Designing a minibinder against a polyketide cyclase/dehydrase from Moritella viscosa

The surface covered by the binder consisted of the target's N-terminal β-strand and a neighbouring helix from near its C-terminus. The strand offered backbone hydrogen bonds, and the helix a mixture of nonpolar and charged side chains.

Target sequence: MMEIKTEINIGASVKDVWKVFTDLNGHAEWNPFLTEINGSLNVGKAVDITVKLEGRKPEIAKVILKELKHEKEAVFLMNKWPLIKGRHYFRLESTSDNETKFIHGEVFTGLIPFFAGAKLYPLFHSAFESMNLALKNRIE

Starting binder, 63 residues: MKKEKFPIYKNGRLRIIELIEEDGKYKIVVTIFDKKGNVLQRITIEFDDGKIAKEVVKSIIKQ

Backbone model:
């Protein structure tokens, strides 16, 4: 098991951050990591996400929206067991009226993270960092 | 608890990488600072295997 958890403070309300984050079509405009998101935010339904990692060609991941708590949390599951499972989560915590802690993480399990995690981990770390900063810059 | 700390600069920003071992678990904490010295981002990585954690620290340092 390998977990990456990132956090960034964004100088905006949870309402404003959530509005930008859940505008799925808008990700193609600002998000360097999830460069296209096709689907809808309906729990139990699939969403197709184009994932871009540095030095690699974009790949489409089909994920299931597992949890959606308005202005608080979204959780997506990717399951290609036994090779890899990913629980990709996004949380918003209000730290003041105009400040949000955006929490962005993923739990990886399976053969790929077990054998190749040290190789793949820096790519996901960089991608999460870049996405978080791009979101902050989009809103602020 | 064992803790190792590695300051680095990348893209004009200070990053502090901490490798923490506690109760057989390994955690990497990366704190990224903005140019004013405030925390910009924090990344926490957890592993079940310390060999992998040390390899990941080396990768982060090298970029």
């Amino acid at each position: 098991m390998m977990e990456i958890k990132t956090e960034i403070n964004i100088g905006a309300s949870v309402k404003d951050v959530w509005k930008v984050f859940t505008d799925l079509n808008g990700h193609a405009e600002w998000n360097p990591f999830l460069t296209e998101i096709n689907g809808s935010l309906n729990v139990g339904k699939a969403v197709d996400i184009t994932v871009k990692l540095e030095g690699r060609k974009p790949e489409i991941a089909k994920v299931i929206l597992k949890e959606l708590k308005h202005e608080k949390e979204a959780v997506f599951l990717m399951n290609k067991w036994p090779l890899i499972k990913g629980r990709h989560y996004f949380r918003l915590e209000s730290t003041s009226d105009n400040e949000t802690k955006f929490i962005h993480g993923e739990v990886f399990t399976g053969l790929i993270p077990f054998f190749a995690g040290a190789k793949l981990y820096p790519l996901f770390h960089s991608a999460f960092e870049s996405m978080n900063l791009a979101l902050k810059n989009r809103i602020e | 608890m064992k803790k190792e700390k590695f300051p680095i600069y990348k893209n004009g920003r200070l990053r502090i990488i901490e490798l923490i071992e506690e109760d057989g678990k390994y955690k990497i904490v990366v704190t990224i600072f903005d140019k004013k010295g405030n925390v910009l981002q924090r990344i926490t990585i957890e592993f079940d295997d310390g060999k992998i954690a040390k390899e990941v620290v080396k990768s982060i340092i090298k970029q």

The binder's fourth strand paired with the target strand, while its helix and central strands lay against the target helix. All structures were predicted, and the effect of each mutation was inferred from those models rather than measured. Each round modified the current lead, initially the starting binder, and was compared with it.

1. The first round combined R42K, I45K and S59Y. On the binder's fourth strand, R42 formed a salt bridge with target E7 and I45 rested on target Y121; S59, in the binder helix, grazed target A118 and P122. The modelled interaction became much weaker, and no reliable pose emerged. Burying lysine's charge against an aromatic ring was a plausible cost, as was crowding by tyrosine.

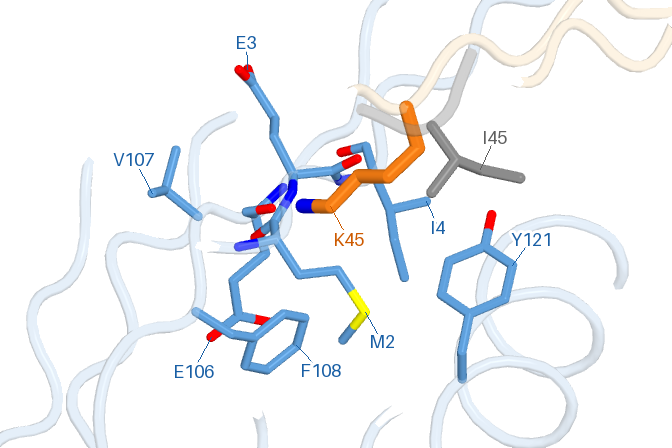
I45K overlaid on the earlier pose near target M2, I4 and Y121, with the old side chain gray, the new one orange and target residues blue. Throughout, dashed lines are the polar contacts of just the one model drawn; a bond that most other predictions lack is treated as absent in the text.

2. L40T and Q41V altered the start of the fourth strand. L40 touched target L133 and K136, while Q41 lay against target I8 and E129 and hydrogen-bonded to N132 and the E129 backbone. The variant was predicted to bind far more weakly and could not be placed with confidence. Valine's side chain cannot make glutamine's hydrogen bonds, which may explain the loss.

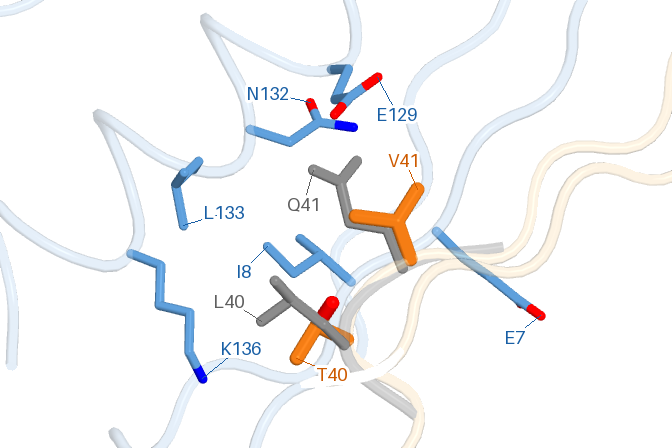
Q41V and L40T overlaid on the earlier pose beside target I8, E129, N132, L133 and K136.

3. L40K replaced the leucine against target L133 and K136, and S59I enlarged the serine near target P122. Predicted binding fell sharply, leaving the pose uncertain. The new lysine may have repelled target K136, or isoleucine may have lacked room.

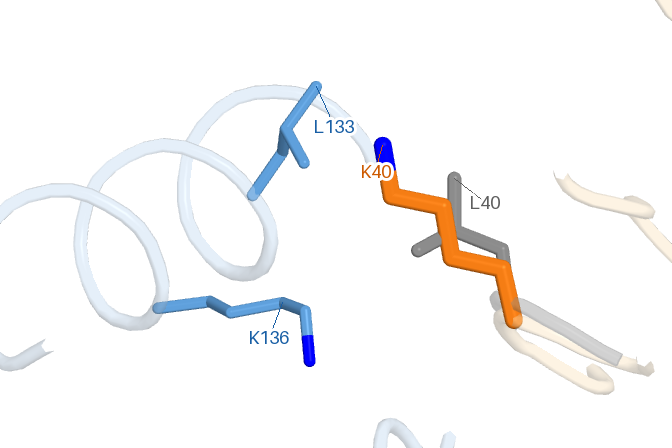
L40K overlaid on the earlier pose beside target L133 and K136.

4. F47M changed a strand residue touching target M2, and E55K reversed the charge of a helix residue touching target A118. The modelled interaction grew much stronger, and this variant became the current lead. Both new residues kept the same partners. Binder I45 shifted from target Y121 to M2, V56 moved from target A118 to P122, and S59 also settled against P122. The binder may have seated more comfortably, but the contacts did not reveal which mutation mattered.

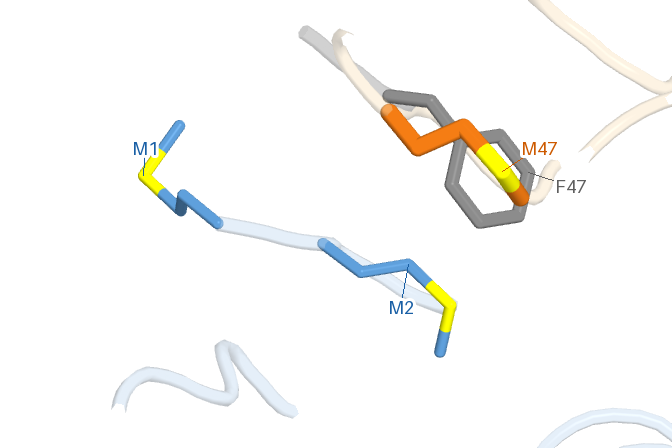
F47M beside target M1 and M2.

5. R15F replaced a second-strand arginine salt-bridged to target E129, and I52L altered a helix residue touching target A118. Much weaker binding was predicted. F15 scarcely reached E129, whereas L52 touched target G117, A118 and Y121. The contacts gave no clear explanation, although leucine's different shape might have disturbed the fit between the helices.

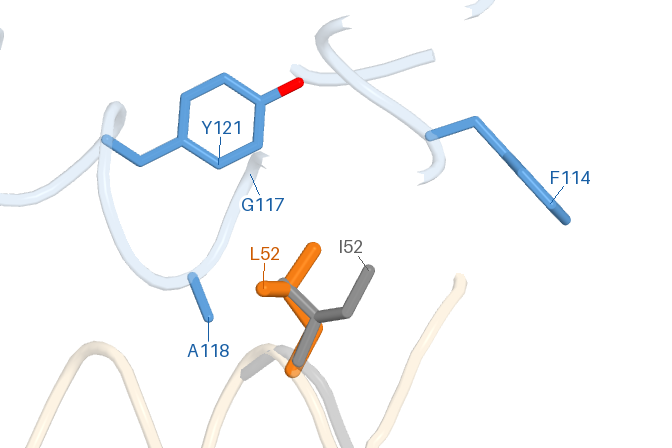
I52L beside target F114, G117, A118 and Y121.

6. This round introduced V30T, E46Y and K62S. V30, on the third strand, touched target H125; E46 paired through its backbone with target E3, bringing two negative charges close; K62 had no lasting target contact. The variant was predicted to bind more tightly and became the current lead. T30 added a hydrogen bond to H125, and Y46 lay against E3 with the backbone pairing intact. S62 remained out of contact, while binder Q63 now rested on target P122. The added bond and the relief of repulsion were both plausible contributors.

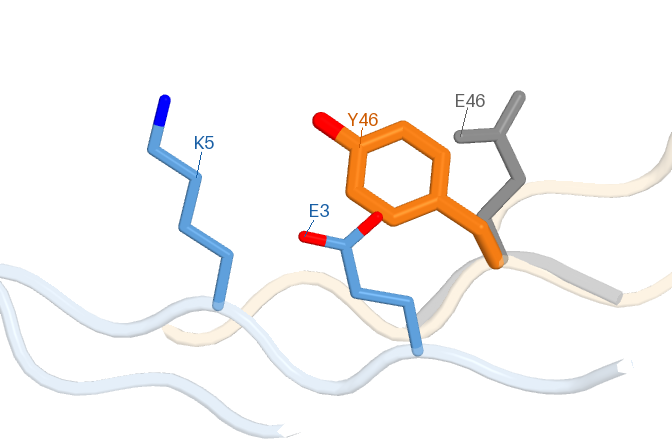
E46Y beside target E3 and K5.

7. R15E and R42E reversed the charges paired with target E129 and E7, while I60L changed a helix residue touching target H125. Predicted binding was essentially unchanged, so the lead was retained. Each glutamate now sat near a like charge, but E42 kept its backbone bond. L60 reached target P122 as well as H125, and binder Q63 lost P122. Neither salt bridge appeared essential.

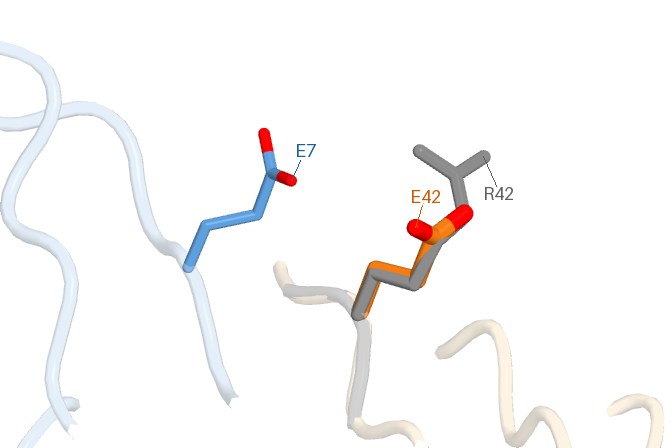
R42E beside target E7.

8. Q41M replaced the glutamine bonded to target E129 and N132, and R42E again changed the partner of target E7. The modelled interaction weakened greatly, with no dependable pose. Because R42E had been tolerated in round 7, suspicion fell on methionine, which offers similar length but lacks the amide.

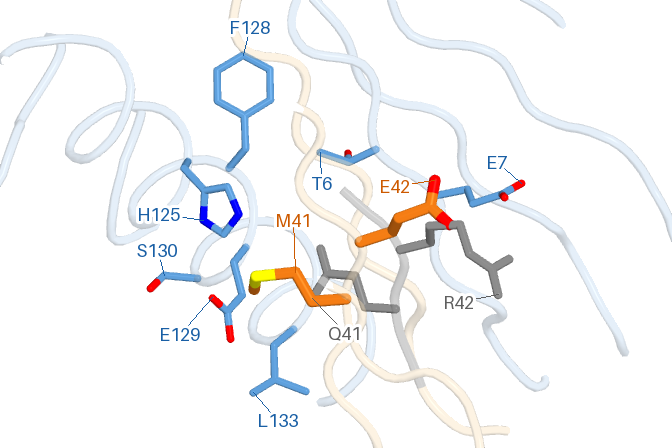
Q41M and R42E overlaid on the earlier pose near target E7, E129 and L133.

9. Q41S shortened the same glutamine, and I43Y enlarged a fourth-strand residue nestled among target I4, T6, H125 and E129. This design was predicted to bind much more weakly. S41 touched only I8 on the target, Y43 kept only T6 and H125, and binder T30 lost H125. Serine was probably too short to hydrogen-bond, and tyrosine may have been too bulky.

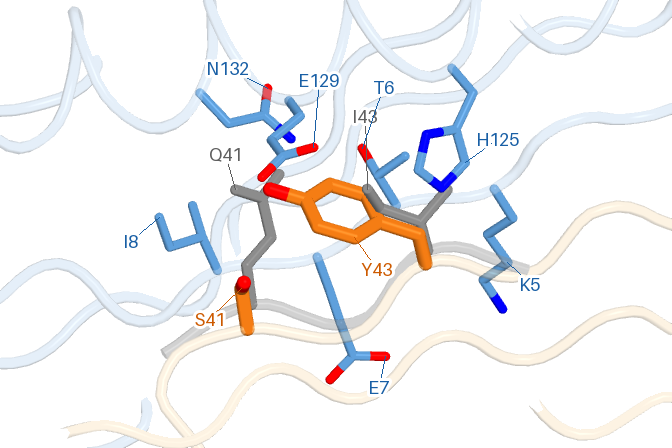
I43Y and Q41S near target T6, I8, H125, E129 and N132.

10. I43F, T44F and I45V changed consecutive strand residues. I43 lay between the target's strand and helix, T44 paired with the backbone of target K5, and I45 now touched target I4, Y121 and H125. Predicted affinity dropped steeply. F44 kept the pairing and added contact with target K5 and E7, but F43 lost I4, and V45 touched only M2 and Y121. Binder T30 again lost target H125, suggesting that a ring at position 43 disrupted nearby packing.

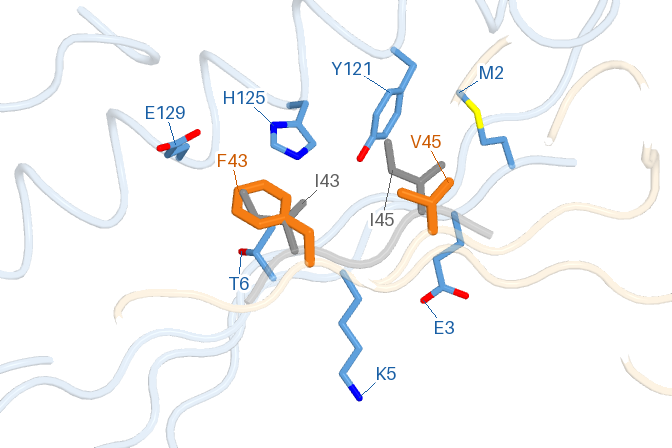
I43F and I45V near target M2, T6, Y121, H125 and E129.

11. R15Y, M47S and I60L altered, respectively, the salt bridge to target E129, a residue now only brushing target M1, M2 and Y121, and a contact with target H125. The modelled interaction held about steady, and the lead stayed. Y15 hydrogen-bonded to E129 and lay against it, S47 made no persistent contact, and L60 again gained target P122 as binder Q63 lost it. These exchanges may have balanced out.

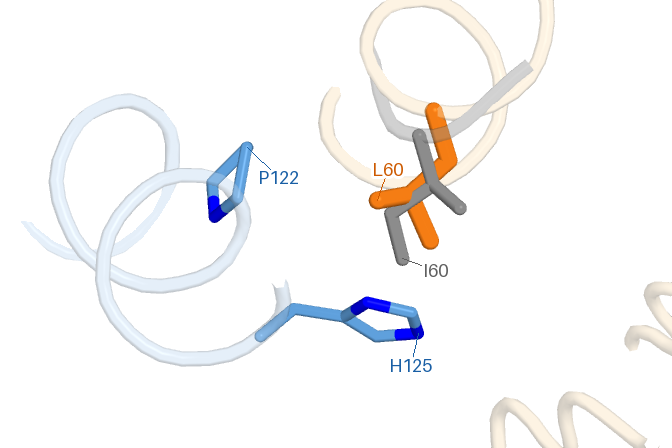
I60L beside target P122 and H125.

12. L40E placed an acid where leucine touched target K136, and I43G removed the side chain between target T6 and H125. The variant was predicted to bind more weakly. Both new residues only skimmed the target, with no salt bridge from E40 to K136. Binder I60 lost target H125, and T30 lost its hydrogen bond there. Glycine probably left a cavity and made the strand more flexible.

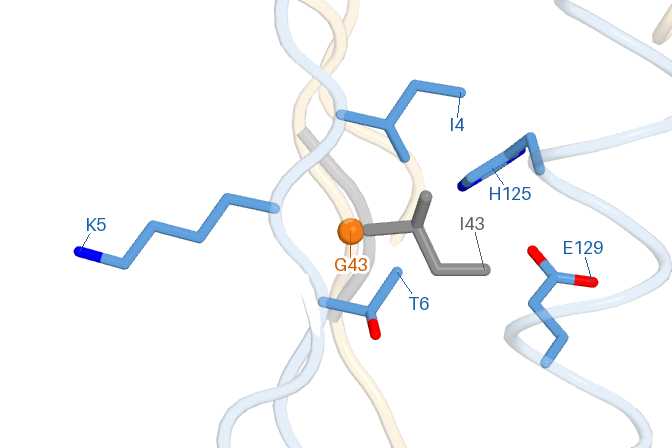
I43G near target I4, T6, H125 and E129.

13. Q41K replaced the amide bonded to target E129 and N132, and Q63R replaced the terminal residue that touched target P122 and bonded to its backbone. The modelled interaction became far weaker, and no convincing pose was found. Despite the nearby acid of E129, lysine may have been a poor substitute for a neutral amide that can both donate and accept hydrogen bonds.

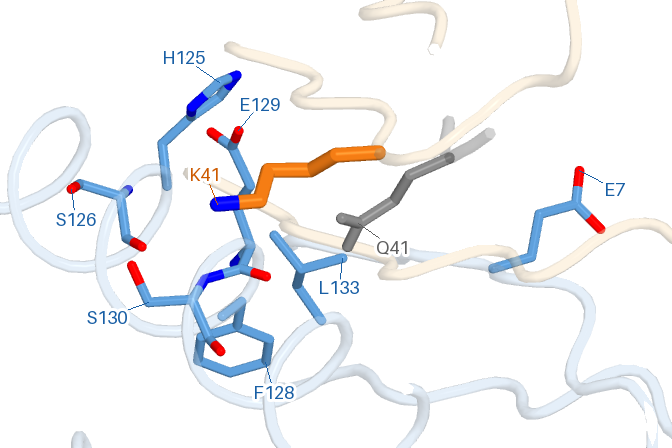
Q41K overlaid on the earlier pose near target F128, E129 and L133.

14. K55Q and Q63H changed the residues touching target A118 and P122, respectively. Predicted binding hardly moved, leaving the lead in place. Q55 still touched A118, while H63 gave up P122 and hydrogen-bonded to a glutamate, E54. Neither the positive charge at binder position 55 nor the terminal contact with P122 seemed necessary.

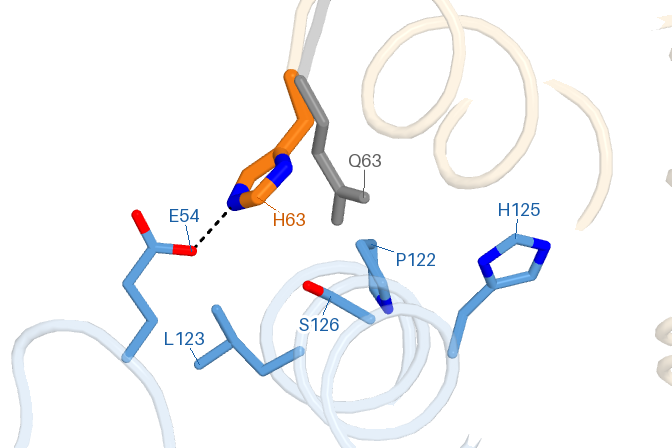
Q63H near target P122, H125 and S126.

15. Q41K returned with T44L and Q63V, altering the residues bonded to target N132, K5 and P122, respectively. Far weaker binding was predicted, again without a trustworthy pose. Since leucine retains the backbone groups and Q63 had been replaceable, the missing amide at position 41 was the likeliest cause.

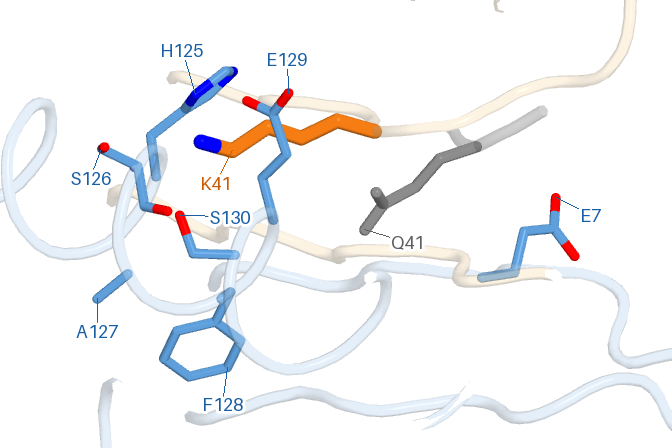
Q41K overlaid on the earlier pose near target H125, F128 and E129.

16. R42S removed the arginine paired with target E7, and Y46W enlarged the ring lying on target E3. The modelled interaction was about as strong as before, and the lead was kept. Both backbone bonds survived; the salt bridge disappeared, and W46 also reached target K5. Backbone pairing appeared to matter more here than these side chains.

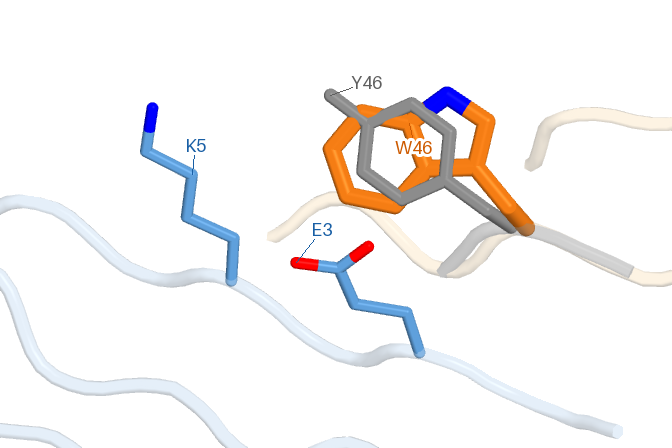
Y46W beside target E3 and K5.

17. N11D and D49N altered loop residues and V57Y a helix residue, none in steady contact with the target. Predicted affinity stayed similar, and the lead stood. The replacements also remained out of contact, which probably explains their lack of effect, although binder I45 lost target I4 and Q63 lost target P122.

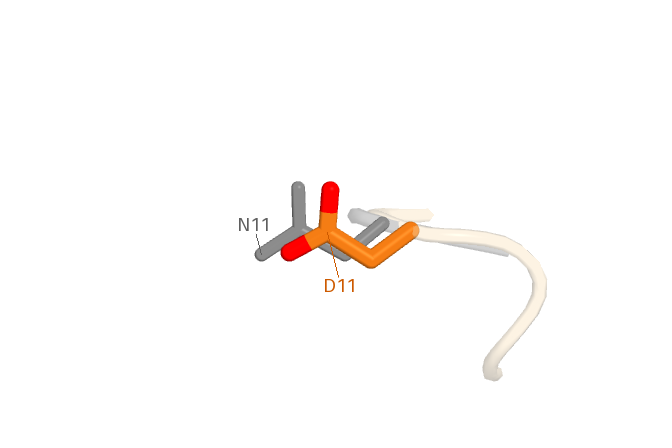
N11D, with no target residue close enough to be drawn.

The best design came from round 6 and carried V30T, E46Y, F47M, E55K and K62S. It had a confidently modelled interface and was predicted to bind much more tightly than the starting binder.

Final binder: MKKEKFPIYKNGRLRIIELIEEDGKYKIVTTIFDKKGNVLQRITIYMDDGKIAKKVVKSIISQ

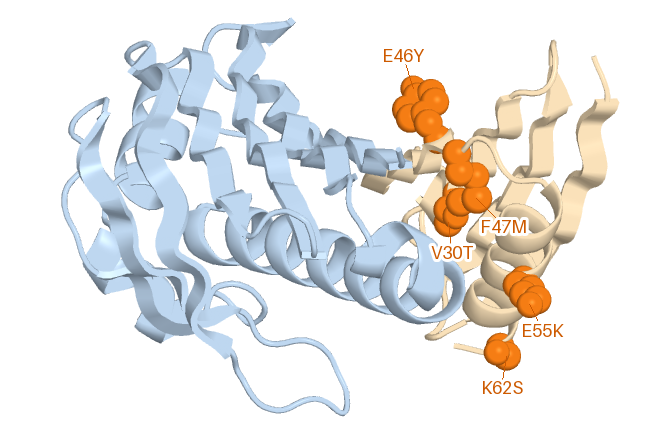
The final complex, with the target pale blue, the binder pale orange and the side chains that differ from the start shown as orange spheres.

The predictions favored a binder strand pairing through positions 42, 44 and 46 with target E7, K5 and E3. The intervening side chains seemed to carry the interface: glutamine at 41 to hydrogen-bond with target N132 and the E129 backbone, and isoleucines at 43 and 45 to fill the space between target strand and helix. Every variant altering these three positions, or L40, had weaker predicted binding, although always alongside other mutations.

Around this core, the models favored threonine at binder position 30 against target H125, an aromatic residue at 46, and compact helix residues (I52, V56, S59, and isoleucine or leucine at 60) along target A118, Y121, P122 and H125. Positions 15, 42, 47, 55 and 63 accepted some substitutions, and the salt bridges appeared dispensable. The predictions argued against losing the amide at 41, putting a ring or glycine at 43, introducing charge at 40 or 45, and enlarging S59.